Designing a minibinder for a DUF3842 protein

The binder covers a surface of helices and loops on a DUF3842 domain-containing protein from Lachnospiraceae, including a glycine-rich turn and a long loop that mixes charged and hydrophobic side chains.

Target sequence: MGRCNSLKNINILVIDGQGGGIGKSLVLGISQKFNNINIIAAGTTDIACENMKKAGANISVWGEENIIKLTKEADIITGVMGVMVPFGIRGEITPAISEAVFKSNAVKIMVPMNKCHIRIAAKSETLKNHIDMAINMIGEEIEKIQKNYKEQS

Starting binder, 90 residues: QTVEELQKNPRKRKVIHDYRRDFYNEQDDFQLEQGDSVTDDEEKKEKFKKEFREKIKGLKKEYRRKFKKNGLSDEQVDIVEDYYEDIVLN

In silico complex, binder last:
């Protein structure tokens, strides 16, 4: 009864740079598909933050210090794989940001991209389909988190 | 001279910021519609780059006038255009 209706408020941190294109697509998909989710957008540019906010993020923040702080509070971190690479996204991801993302207890659900002389040993795939796959994986993770929360309460 | 140095001038900074925003929005739209996440097909990669160069010609033409109006020389415009194209296409 009341126990069954008690849901954890899940924090999803979406990190992107440049224009926030992948990030805004993730934010849009998450906001359209899931309820009771706190979507926090974090950008290395003001343009990325603005675009992710317009796509439906609950809040958006800019800059290294804010991104690092938010990695410690997230349940799920998602974005382009370059977010976890020192100097990723053409240098916009500082080593401190990539380290904080990696060390976070959040589950990392990342969209792969062949960039920065990185080749990914996987079947060829469109960006649109990998974003859709990431959103489905996020849904699965939300269910796991909620199941664990209910079992512990 | 770099894009960072040009942005120390407020008028140049504003028009460069506007270009960056519009450039990234064009890139994002094109990449979502036509782009691969993972591919080893070099022909497909080159076709993507070629088509994106065609897509941004209108944007570059529009902004050359705006850059000149805001004090950028032809050389400085080339620096800005090359900077963003190099990030995306290389």
């Amino acid at each position: 009864m009341g126990r069954c209706n008690s849901l954890k408020n899940i924090n999803i941190l979406v990190i992107d740079g440049q224009g926030g294109g992948i990030g805004k697509s993730l934010v849009l998909g998450i906001s359209q598909k899931f309820n009771n989710i706190n979507i926090i957008a974090a950008g290395t540019t003001d343009i990325a933050c603005e675009n992710m906010k317009k796509a439906g993020a609950n809040i958006s923040v800019w800059g290294e210090e804010n991104i690092i702080k938010l990695t410690k509070e997230a349940d799920i971190i998602t974005g382009v794989m370059g977010v976890m690479v020192p100097f990723g996204i053409r240098g916009e991801i500082t080593p401190a940001i990539s380290e904080a993302v990696f060390k976070s207890n959040a589950v990392k659900i990342m969209v792969p991209m062949n960039k920065c002389h990185i080749r990914i040993a996987a079947k060829s795939e469109t960006l649109k389909n990998h974003i859709d796959m990431a959103i489905n994986m996020i849904g699965e993770e939300i269910e796991k988190i909620q199941k664990n929360y209910k079992e512990q309460s | 001279q770099t894009v960072e140095e040009l942005q120390k001038n407020p008028r140049k900074r504003k028009v460069i910021h506007d270009y960056r925003r519009d450039f990234y929005n064009e890139q994002d739209d094109f990449q979502l519609e036509q782009g691969d996440s993972v591919t080893d097909d070099e022909e497909k990669k080159e076709k993507f780059k070629k088509e994106f160069r065609e897509k941004i010609k209108g944007l570059k033409k529009e902004y050359r006038r705006k850059f000149k109006k805001n004090g950028l020389s032809d050389e400085q415009v080339d620096i800005v255009e090359d900077y963003y194209e190099d990030i995306v296409l290389n």

The binder's second helix lies against target Q18, G19, G21 and I47. The following loop runs beside target residues between P112 and H130, and the fourth helix reaches target R90. Residues not marked as the target's belong to the binder.

All structures and binding outcomes here are computed predictions, not measurements. Each candidate is built from, and compared with, the best design so far, called the template.

Problem: Does V38->M with D40->N leave binding unchanged?

Solution: No, predicted binding goes down, and the template stays. In the loop, the longer methionine touches target N114 and A122 but loses the backbone hydrogen bond to target E125. Neutral N40 hydrogen-bonds to target N114 while giving up the salt bridge to target R119. Either loss could matter.

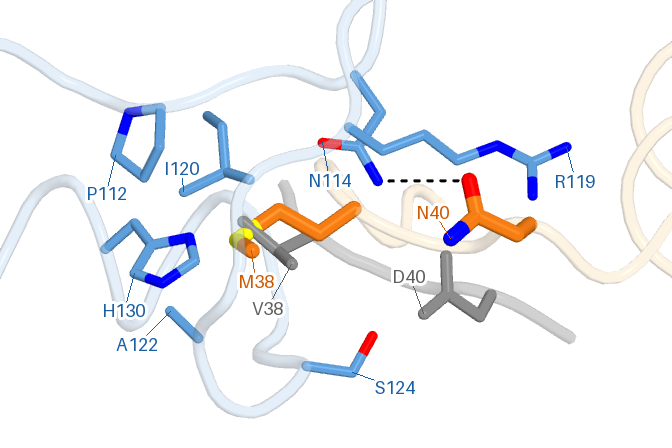
V38->M and D40->N near target P112, N114 and R119, with old side chains gray, new ones orange and target residues blue. Only one of the repeated predictions is pictured each time, with dashes for its possible hydrogen bonds; some don't hold up in repeat predictions, and the text doesn't count them.

Problem: What is the verdict on G35->Q, T39->H and N90->T?

Solution: Predicted to be strongly detrimental. In the template, the backbones of loop residues G35 and T39 bond to target L127 and N114, while N90 only grazes target R90. This candidate cannot be placed reliably on the target, so contacts cannot identify the cause.

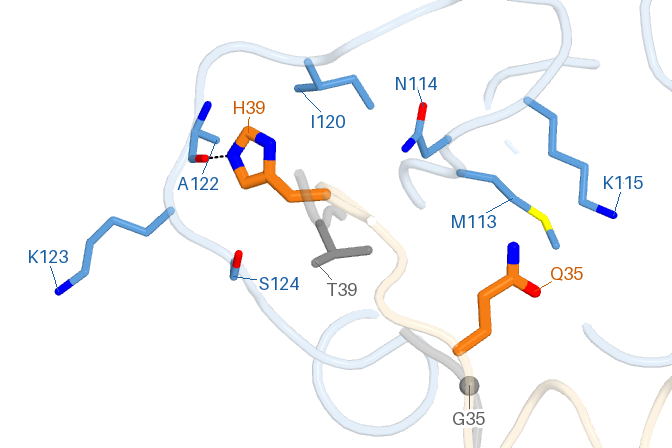
G35->Q and T39->H near target M113, N114 and S124.

Problem: Can you say whether R20->Q with Q31->L raises binding?

Solution: It does in the prediction, and this becomes the template. Both second-helix sites behave much as before: Q20 rests on target I47, and L31 brushes target L127. Nearby, H17 gains contact with target I47 and Q27 bonds to target Q18, although some bonds elsewhere disappear. The benefit may be indirect, and neither substitution can claim it alone.

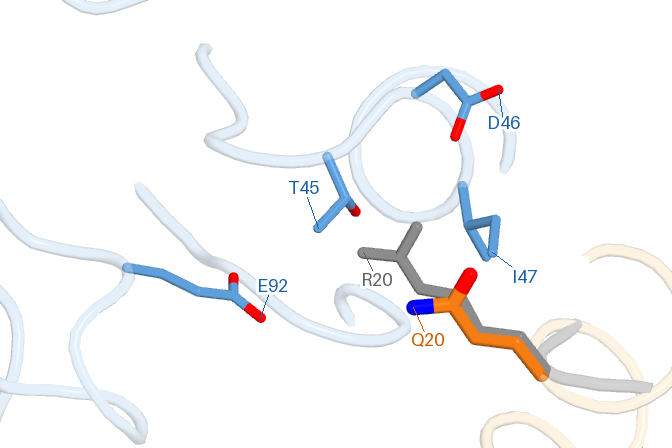
R20->Q beside target D46 and I47.

Problem: Do Q27->L, D36->N and Y63->W make a better, worse or equivalent binder?

Solution: A far worse binder, as modelled. Leucine cannot make Q27's hydrogen bond to target Q18, and Y83 loses its hold on target R90. Loop position 36 remains marginal and third-helix position 63 has no lasting target contact, so their contributions are unclear.

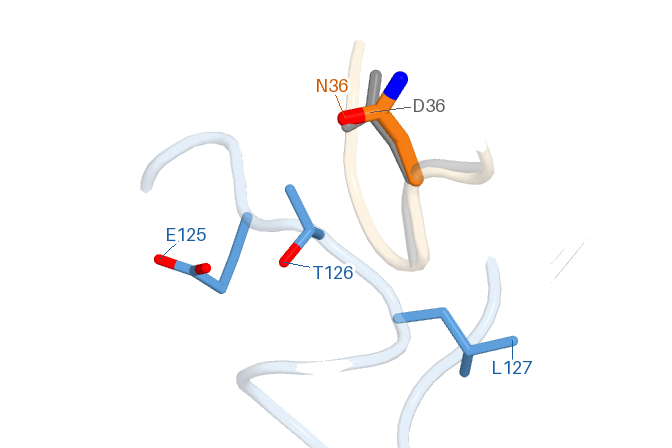
D36->N beside target E125, T126 and L127.

Problem: Judge the variant with E4->K and D86->E: does binding drop?

Solution: No, predicted binding holds about steady, and the template stays. Position 4, in the first helix, has no lasting target contact. In the fourth helix, the longer E86 turns a glancing contact with target R90 into a salt bridge, yet the pair brings no clear gain.

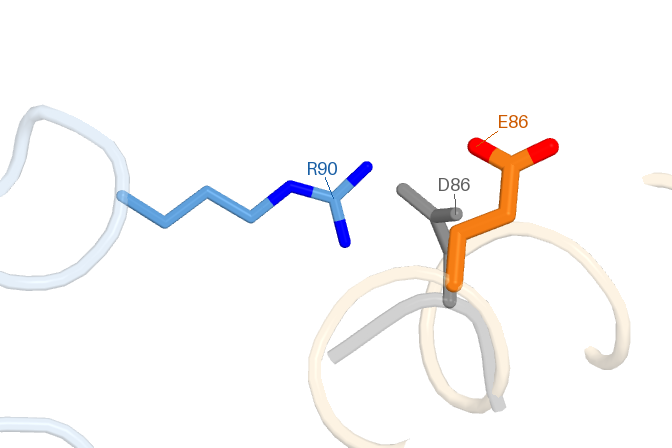
D86->E beside target R90.

Problem: Is the variant with R21->V and D36->N a stronger binder?

Solution: No, it is predicted to be weaker. Valine still lies against target I47 but cannot replace arginine's salt bridge to target E50. Its helix neighbors H17 and N25 lose their hydrogen bonds to target D46 and N51, suggesting a loosened polar patch. N36 remains peripheral.

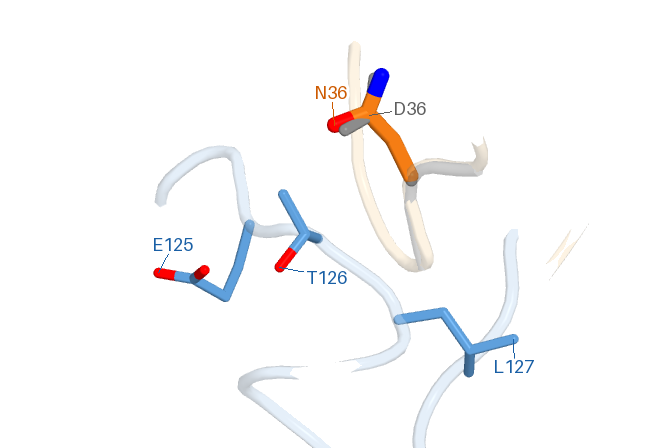
D36->N near target E125, T126 and L127.

Problem: Does H17->R with S37->F leave binding unchanged?

Solution: No, computed binding falls sharply. R17 forms a salt bridge with target D46 but leaves target I47. The small S37 hydrogen-bonds to target N114, E125 and H130, whereas phenylalanine loses those bonds and lies against target P112, M113, K115 and L127. Its bulk may displace the loop.

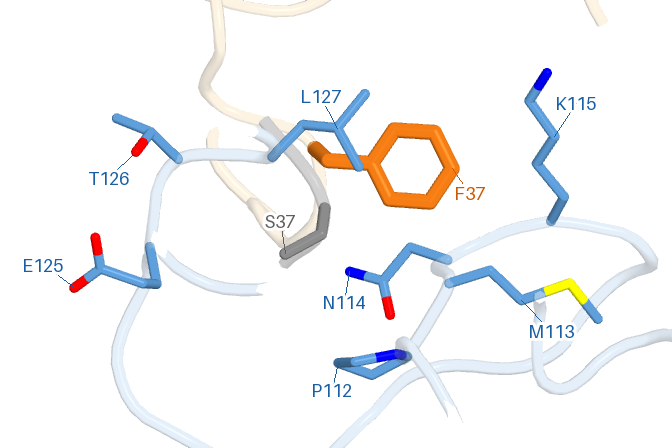
S37->F among target P112, M113, K115 and L127.

Problem: What is the verdict on Y24->R, N25->L and I87->L?

Solution: Strongly detrimental in the prediction. The substitutions remove the ring covering target Q18, G19 and I47 and the amide bonded to target N51, and reshape the side chain against target R90. No dependable binding arrangement emerges, so the cause remains unresolved.

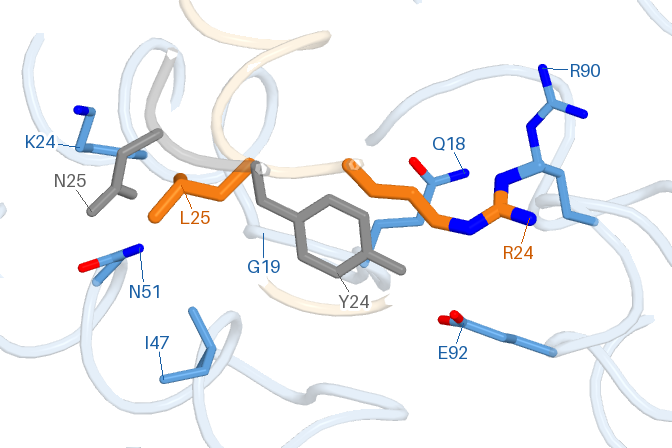
Y24->R and N25->L near target Q18, G19, I47 and N51.

Problem: Do Q20->R, D40->T and I87->L raise binding?

Solution: They don't; they lower predicted binding. Position 20 touches target I47 either way. Threonine drops the salt bridge to target R119, which now sits near the like-charged K45 of the binder. L87 still meets target R90 but loses the backbone bond to target K115.

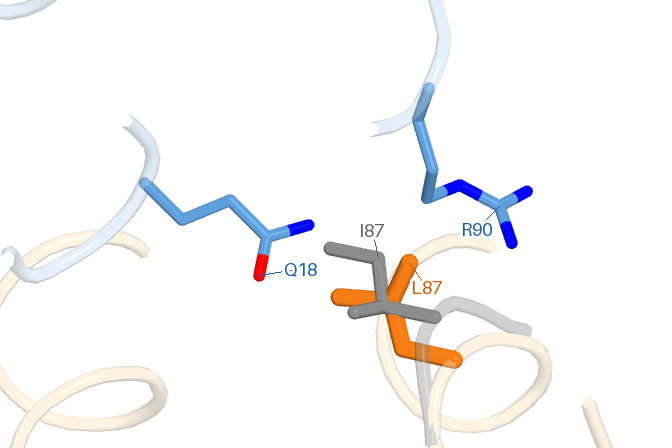
I87->L beside target Q18 and R90.

Problem: Evaluate V38->T, K66->E and I87->Y: better binder, worse binder, or equivalent?

Solution: A better binder, as modelled, and all three enter the template. Threonine, similar to valine in shape, stays against target P112, I120 and H130, while its hydroxyl bonds to the backbone of target K123 and E125. The broad Y87 ring extends packing from target R90 to target Q18 and K115. Both changes plausibly help, though neither is tested alone. Third-helix position 66 stays off the interface.

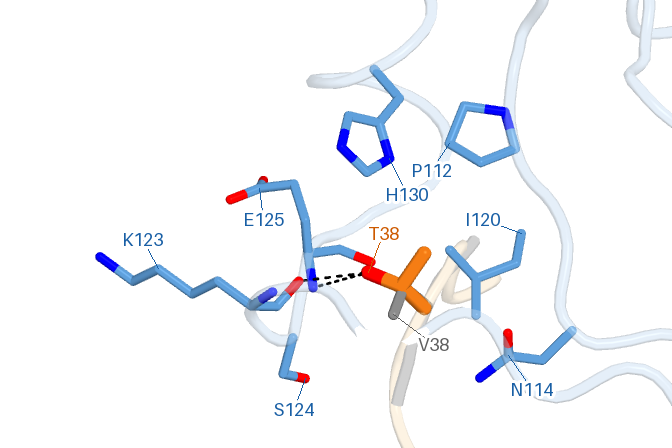
V38->T among target P112, I120, K123, E125 and H130.

Problem: Judge the variant with Y24->T and S37->Y: does binding drop?

Solution: Yes, predicted binding drops steeply. The smaller T24 reaches target G19 but no longer target Q18 or I47. Y37 keeps the backbone bond to target N114 and loses those to target P112, E125 and H130. Neighboring T38 also loses contacts, again suggesting that a ring at 37 distorts the loop.

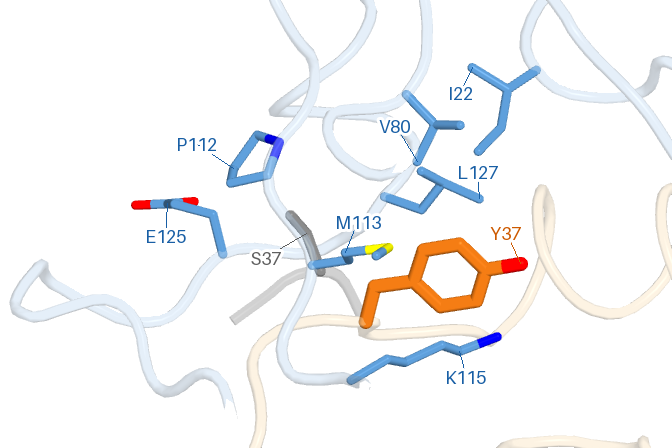
S37->Y among target I22, M113 and K115.

Problem: Is the variant with L31->Q and Y87->L a stronger binder?

Solution: No, it is expected to be weaker. In this template L31 nestles against target L127, which polar glutamine only skims. L87 retains target R90 but lets go of target Q18 and K115. Reduced packing at either site could explain the decline.

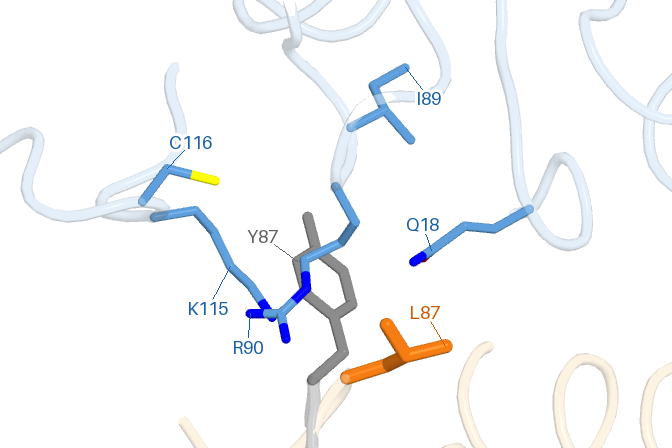
Y87->L near target Q18, R90 and K115.

Problem: Does N9->D with Y87->L leave binding unchanged?

Solution: No, modelled binding goes down. Loop position 9 has no lasting target contact in either form. L87 gains a backbone bond to target R90 but again loses target Q18 and K115, making the missing ring the likelier cause.

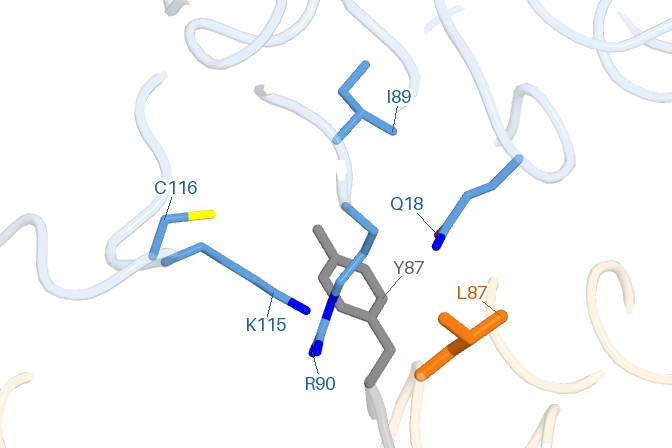
Y87->L beside target Q18, I89, R90 and K115.

Problem: What is the verdict on G35->D with Y87->F?

Solution: Predicted to be strongly detrimental. Aspartate loses glycine's backbone bond to target L127, perhaps because the loop needs glycine's flexibility. Phenylalanine, lacking tyrosine's hydroxyl, still covers target Q18 and R90 but loses target K115. The two effects cannot be separated.

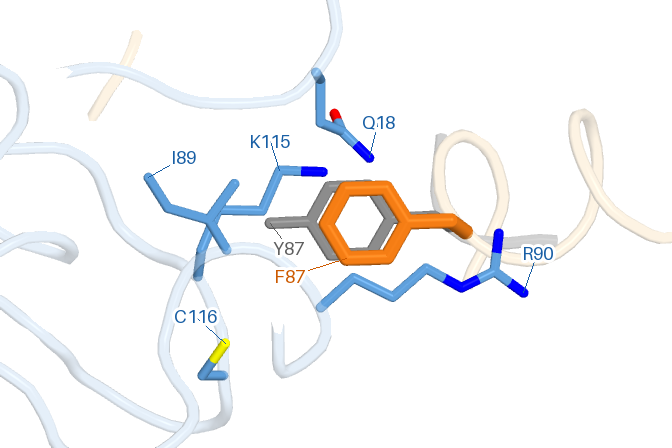
Y87->F near target Q18, R90 and K115.

Problem: Can you say whether Y84->F with Y87->L raises binding?

Solution: It doesn't; it lowers computed binding. F84 gives up a faint contact with target R90, and L87 once more loses target Q18 and K115. Fourth-helix neighbors change too: Y83 releases target R90, and D86 trades its salt bridge with that residue for a backbone bond.

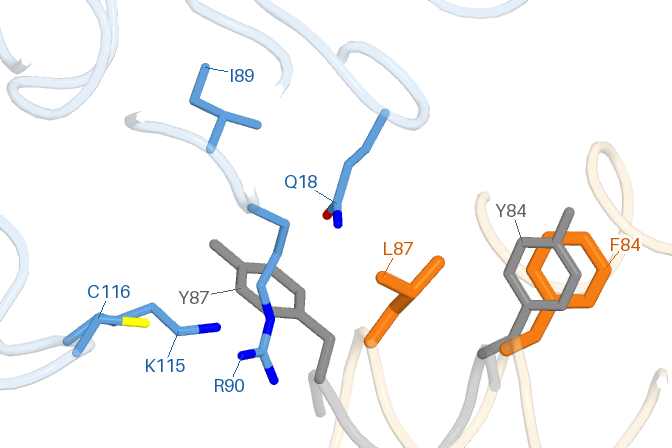
Y84->F and Y87->L near target Q18, R90 and K115.

Problem: Evaluate T38->P with Y87->L: better binder, worse binder, or equivalent?

Solution: A far worse binder, by prediction. Proline has neither a hydroxyl nor a backbone NH to donate, and position 38 disengages from the target. G35 and S37 lose their bonds to target L127 and P112, while L87 touches only target R90. The fall exceeds those of the other Y87->L candidates, which implicates the proline.

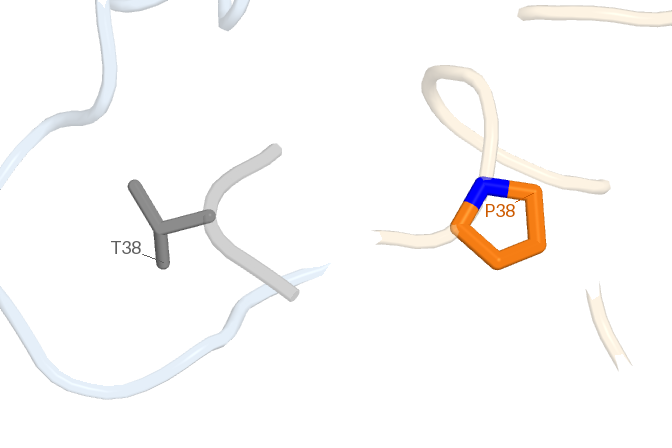
T38->P, with the old binder laid onto the new pose.

The best design overall carries R20->Q, Q31->L, V38->T, K66->E and I87->Y. Its interface is modelled with confidence, and it is predicted to bind far better than the starting binder.

Final sequence: QTVEELQKNPRKRKVIHDYQRDFYNEQDDFLLEQGDSTTDDEEKKEKFKKEFREKIKGLKKEYRREFKKNGLSDEQVDIVEDYYEDYVLN

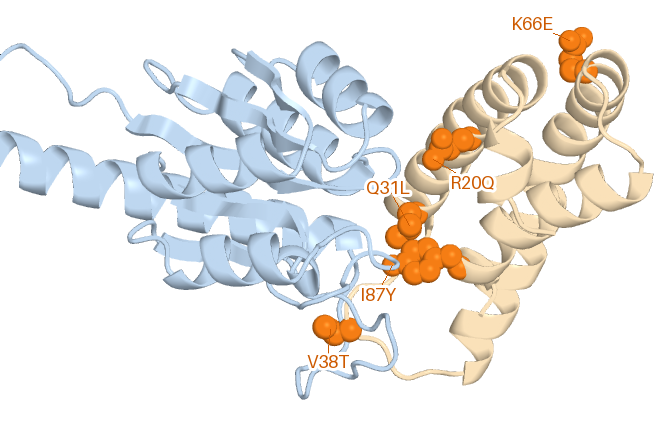
The final complex, with the target pale blue, the binder pale orange and side chains that differ from the start as orange spheres.

Against this target, the predictions favor a closely fitted, hydrogen-bonded loop: glycine at 35, a small serine at 37, threonine at 38, and an acid at 40 facing target R119. On the second helix, they favor polar partners at H17, R21, N25 and Q27, an aromatic ring at 24, and leucine at 31 against target L127. On the fourth, they favor tyrosine at 87 spanning target Q18, R90 and K115.

Because the substitutions come in groups, these preferences are inferences. The predictions argue against replacing G35, putting rings at 37 or proline at 38, shrinking 24 or 87, and removing the charges at 21 and 40.